# Designing a minibinder for a bacterial VOC family protein

The target is a bacterial VOC family protein.

Target sequence: MLDHTGIGVADVARSAAFYDAALGALGLRRVMQLPEDLGTDGIGYGRDHPIFWIDRFHPHSVKQHTAFAARSRAEVDAFHAAAMAAGGTDNGAPGLRSPATGYPQGYYAAFVLDPDGNNMEAVFRG

Starting minibinder: SRERIRELQRELRRIAAKLGLSELAERSIAFVAEEANGNDATEIATLEHLIEKRQFDLDEANN

All structures and binding changes here are computed predictions, not measurements.

## Design 1

Q: Does the variant with L24Y, S28F and E35K outperform the starting binder?

A: No, it is predicted to underperform. All three substitutions lie in helix 2. Neither version settles reliably on the target, so contacts cannot explain the decline.

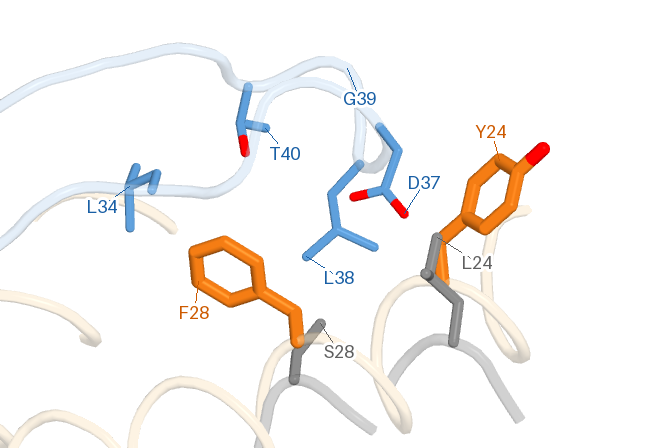
S28F and L24Y with target L34, D37 and L38; in close-ups, old side chains are gray, new ones orange and target residues blue. Each close-up shows one of several predicted models, with close polar atoms joined by dashes; the description keeps to bonds found in a majority of the models.

## Design 2

Q: Is binding enhanced by H49Y?

A: Yes, predicted binding is enhanced, and this becomes the running best. The binder gains a well-defined placement, with Y49 in helix 3 resting against target L34, W53 and F57 and hydrogen bonding to target T40 and D55. Tyrosine probably suits this patch by pairing a larger, more hydrophobic ring with a polar tip.

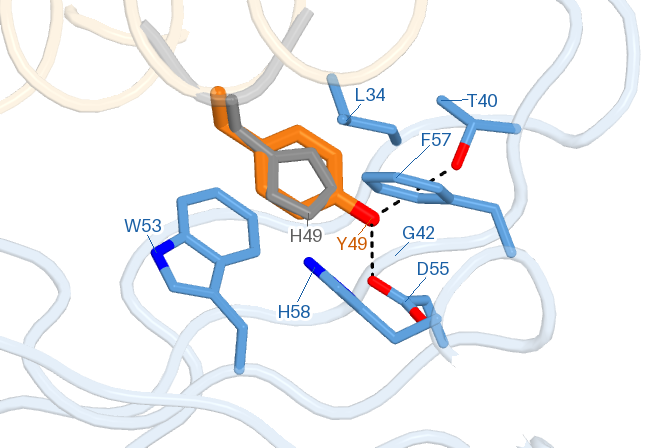
H49Y with target L34, T40, W53, D55 and F57.

## Design 3

Q: How does R54Y alter recognition of the target?

A: Predicted recognition is essentially unchanged, so the running best stays. In helix 3, R54 hydrogen bonds to the backbone of target G39, whereas Y54 finds no lasting partner. Binder Y49 also loses its bond to target T40. Neither bond appears essential here.

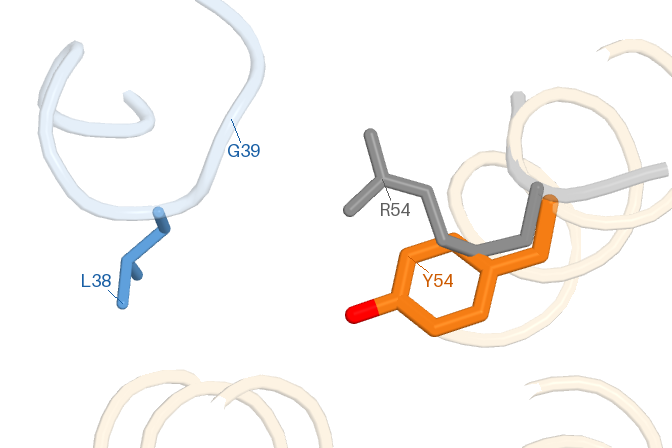
R54Y with target L38 and G39.

## Design 4

Q: What do E35V, N39Q and R54Y do to the interaction?

A: Nothing notable; the modelled interaction holds and the running best stays. Binder V35 lies against target M32, as the glutamate did. In the binder's loop, Q39 only grazes target D48, giving up asparagine's hydrogen bond to that backbone. The bonds from binder R54 and Y49 to target G39 and T40 disappear again.

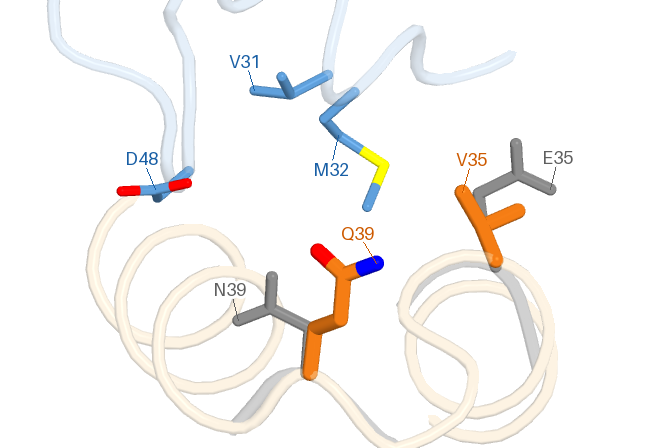
E35V and N39Q with target V31, M32 and D48.

## Design 5

Q: If we introduce F31Y, should we expect the binder to improve?

A: No, expect no meaningful change; F31 stays. Either ring at this helix 2 position nestles against target L34, P35 and L38. Tyrosine adds a hydrogen bond to the backbone of target Q33, perhaps only replacing one to water.

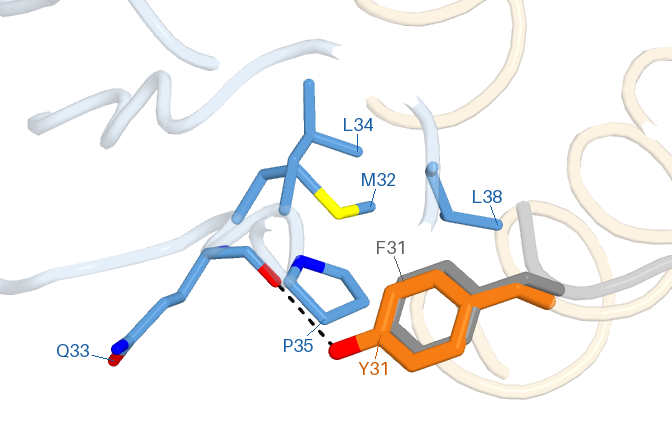
F31Y with target Q33, L34, P35 and L38.

## Design 6

Q: Is it correct to say that F31V outperforms the running best?

A: No, it is predicted to underperform and is dropped. The binder's placement becomes uncertain. Valine is hydrophobic but probably too small to span target L34, P35 and L38 as the ring does.

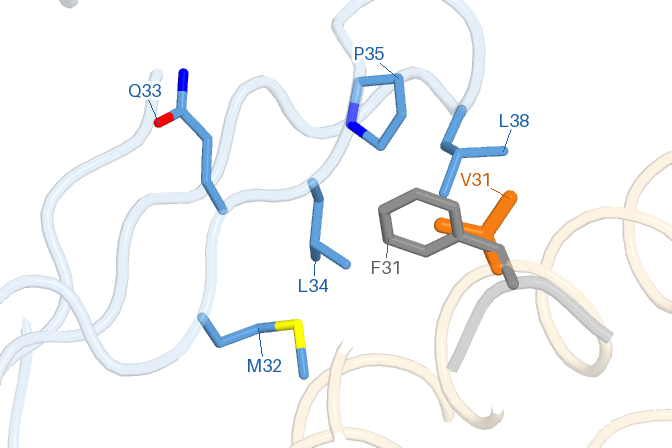
F31V with target L34, P35 and L38.

## Design 7

Q: Is binding enhanced by E35D, A45R and L50I?

A: No, predicted binding is greatly diminished, and the running best stays. Beforehand, binder E35 meets target M32, A45 sits against target P50, and L50 brushes target L34 and T40. Afterwards no clear binding mode remains. Arginine may crowd the space that alanine fits, but these substitutions cannot be judged separately.

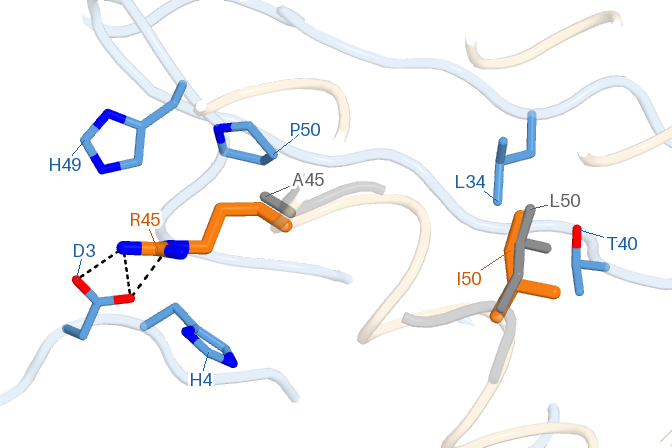
A45R and L50I with target L34, T40, H49 and P50.

## Design 8

Q: How does F31I alter recognition?

A: Predicted recognition worsens, so F31 stays. Like valine, isoleucine leaves the binder without a dependable placement. The patch at target L34, P35 and L38 seems to need a broad, flat ring, beyond hydrophobicity alone.

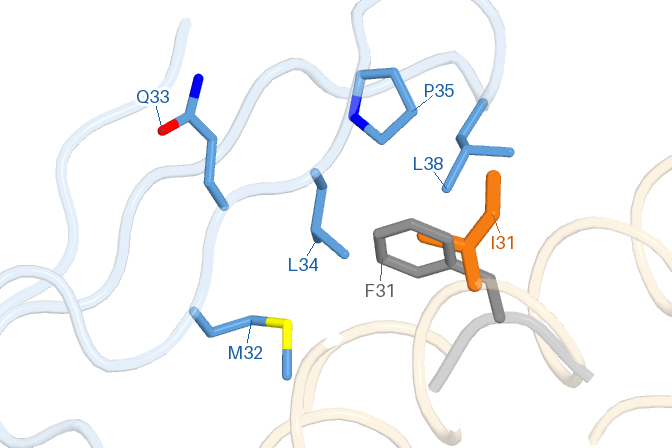
F31I with target L34, P35 and L38.

## Design 9

Q: What do E35V and T42V do to the interaction?

A: They tighten the modelled interaction, and both enter the running best. Binder V35 keeps the contact with target M32. In helix 3, T42 hydrogen bonds to the backbone of target D48 and leans on target P50, while V42 only skims target V31, M32, D48, H49 and P50. Binder A41 also loosens against target H49. Nonpolar side chains may suit the area around target M32, though the contacts do not clearly explain the gain.

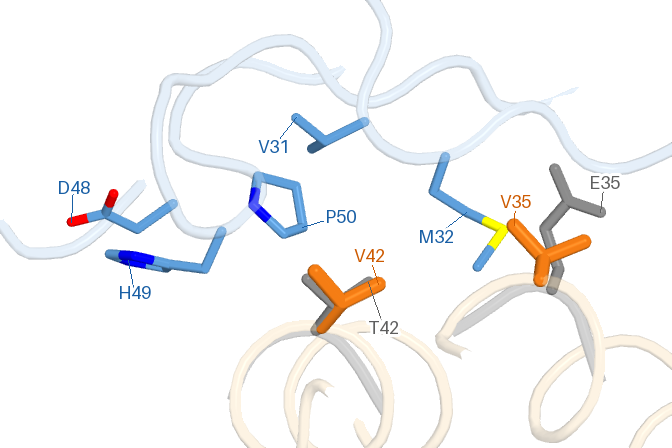
T42V and E35V with target V31, M32, D48, H49 and P50.

## Design 10

Q: Should we expect improvement from F31Q, E52S and K53A?

A: No, expect a steep decline; none is kept. The substitutions remove the binder's F31 ring, the E52 side chain that touches target F57 and hydrogen bonds to target H58, and the K53 side chain lying along target T40 and F57. No reliable pose survives, plausibly because both helices lose support.

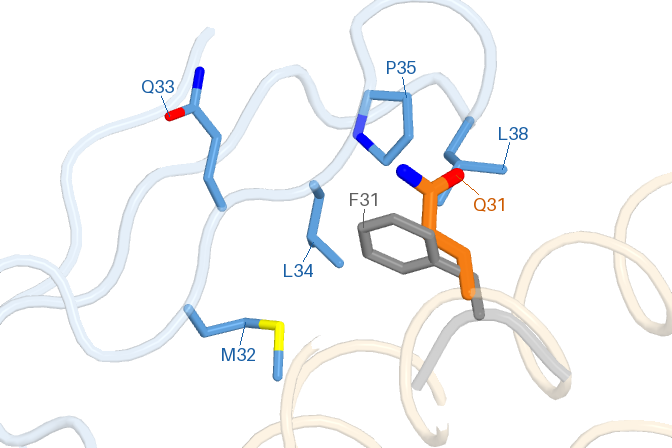
F31Q with target L34, P35 and L38.

## Design 11

Q: Does the variant with F31M, V35A and A41V outperform the running best?

A: No, it is predicted to fall far short and is dropped. Flexible methionine replaces the ring, alanine offers target M32 less surface, and valine adds bulk where binder A41 scarcely meets target H49. The placement becomes uncertain, consistent with earlier ring losses, though any of the three could contribute.

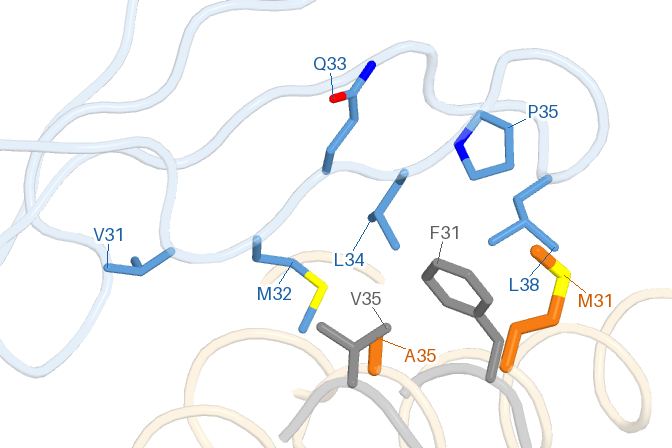
F31M and V35A with target M32, L34, P35 and L38.

## Design 12

Q: Is binding enhanced by F31V and N39G?

A: No, predicted binding is sharply diminished, with no settled pose, and the running best stays. F31V is already unfavorable alone. Glycine may compound this by loosening the binder's loop and removing the side chain that bonds to the backbone of target D48.

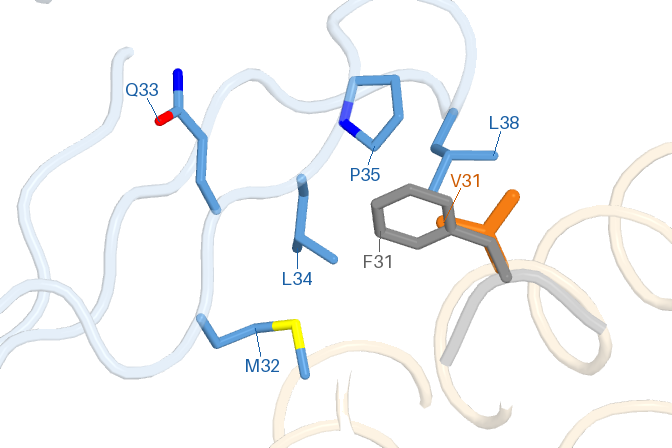
F31V with target L34, P35 and L38.

## Design 13

Q: How do S22P, S28A and R54Y alter recognition?

A: Predicted recognition improves, and all three join the running best. In helix 2, position 22 has no lasting target contact either way, while A28 sits against target L38, which serine only grazed. Binder Y54 hydrogen bonds to the backbone of target L38, as R54 does in the preceding running best.

Elsewhere, binder Y49 gains packing against target T40, and binder K53 bonds to the backbone of target G39. Binder R27 loses its salt bridge to target D37 and its packing against target L38. A snugger fit around this target loop may explain the gain, but no single substitution can be credited.

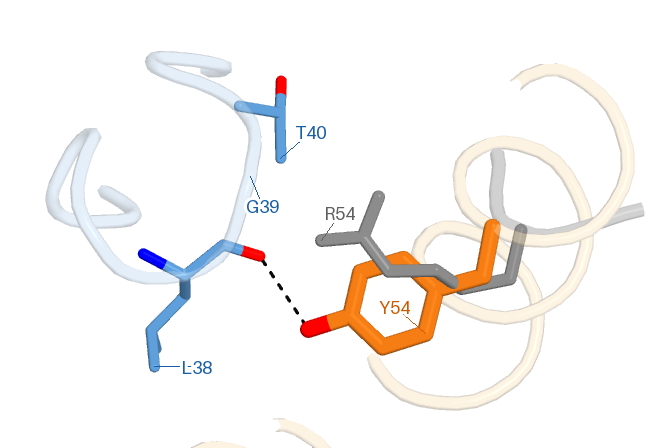
R54Y with target L38, G39 and T40.

## Design 14

Q: What do Y54F and F56M do to the interaction?

A: They loosen the modelled interaction, so the running best stays. Without the hydroxyl, binder F54 loses the backbone hydrogen bond to target L38 and makes only faint contact. In helix 3, M56 meets target F57 as the phenylalanine did, while binder E52 stops packing there. The missing hydrogen bond is a plausible cause.

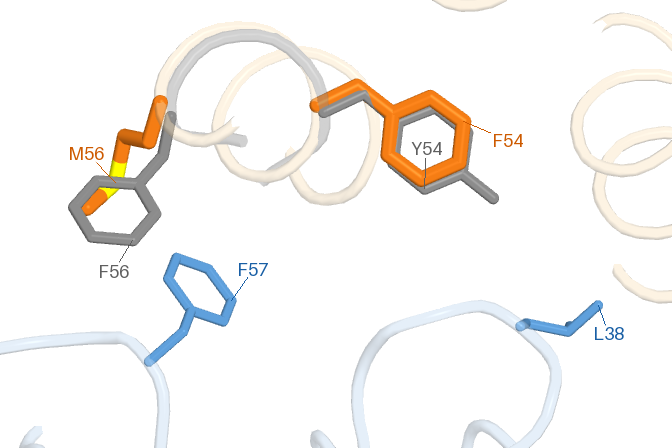
F56M and Y54F with target L38 and F57.

## Design 15

Q: Should we expect improvement from K53D, Y54L and F56Y?

A: No, expect a large decline; none is kept, and the pose is no longer well defined. Aspartate is probably too short to copy lysine's contacts with target G39, T40 and F57, and it brings negative charge to an acidic region. Leucine cannot hydrogen bond through its side chain to target L38. The effect of binder Y56 is unclear.

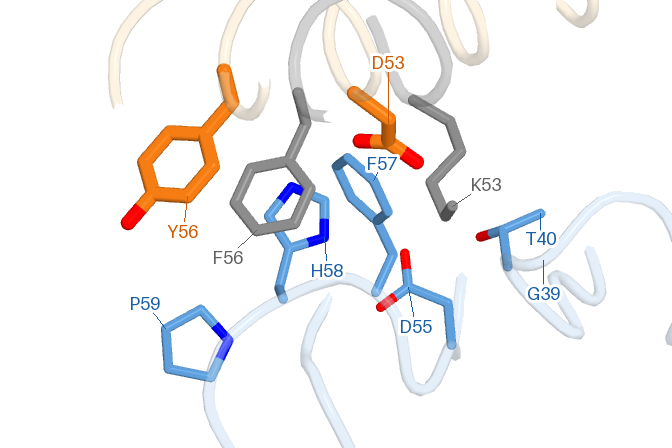
K53D and F56Y with target G39, T40, D55 and F57.

## Design 16

Q: Does F56M alone outperform the running best?

A: Yes, it is predicted to do so, and it is kept. Methionine retains the contact with target F57, perhaps adapting better to the ring. The contacts do not explain the gain, since binder Y49 loses its hold on target T40 and binder E52 its packing on target F57. The result does point to Y54F as the liability in design 14.

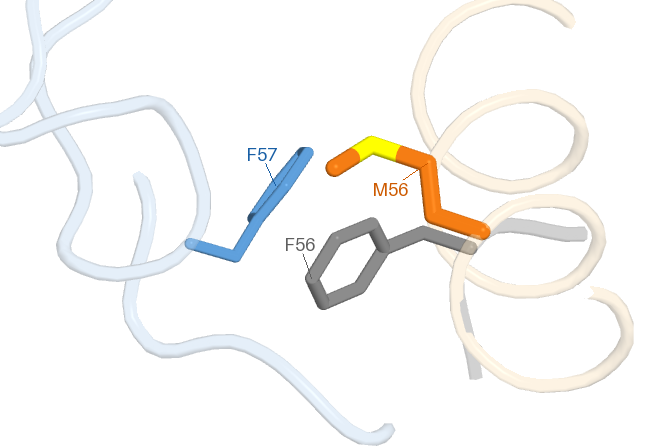
F56M with target F57.

## What does this target want from a binder?

Design 16 is the best overall, carrying S22P, S28A, E35V, T42V, H49Y, R54Y and F56M. It is predicted to bind far better than the start, with a confidently modelled interface.

Final sequence: SRERIRELQRELRRIAAKLGLPELAERAIAFVAEVANGNDAVEIATLEYLIEKYQMDLDEANN

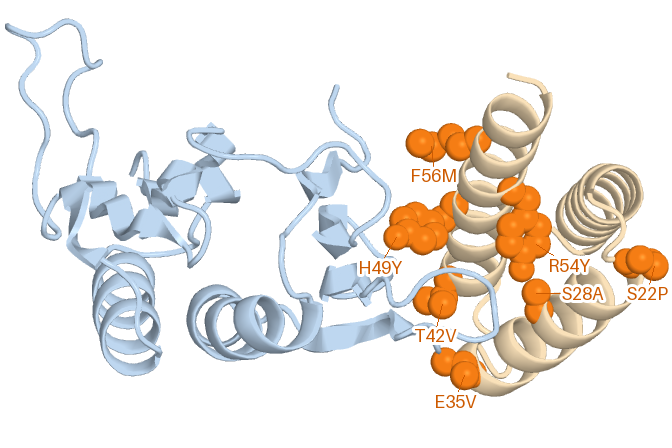
The final complex, with the target pale blue, the binder pale orange and side chains that differ from the start as orange spheres.

The predictions favor two aromatic anchors on the binder. Position 31 needs phenylalanine or tyrosine against target L34, P35 and L38. Position 49 favors tyrosine, which contacts target L34, W53 and F57 and hydrogen bonds to target D55.

Around these, the favored design has mostly nonpolar packing: binder L24 and A28 against target L38, V35 and T46 against target M32, A45 against target P50, L50 against target L34, and M56 against target F57. Its polar side chains largely address the target's loop backbones, with binder R27, N39, K53 and Y54 bonding to target D37, D48, G39 and L38 respectively. Binder E52 adds a hydrogen bond to target H58.

The predictions argue against replacing the ring at binder position 31 with an aliphatic side chain, or removing the hydroxyl from Y54. Bulk at position 45 and short side chains at 52 or 53 are also suspect, though they appear only alongside other substitutions.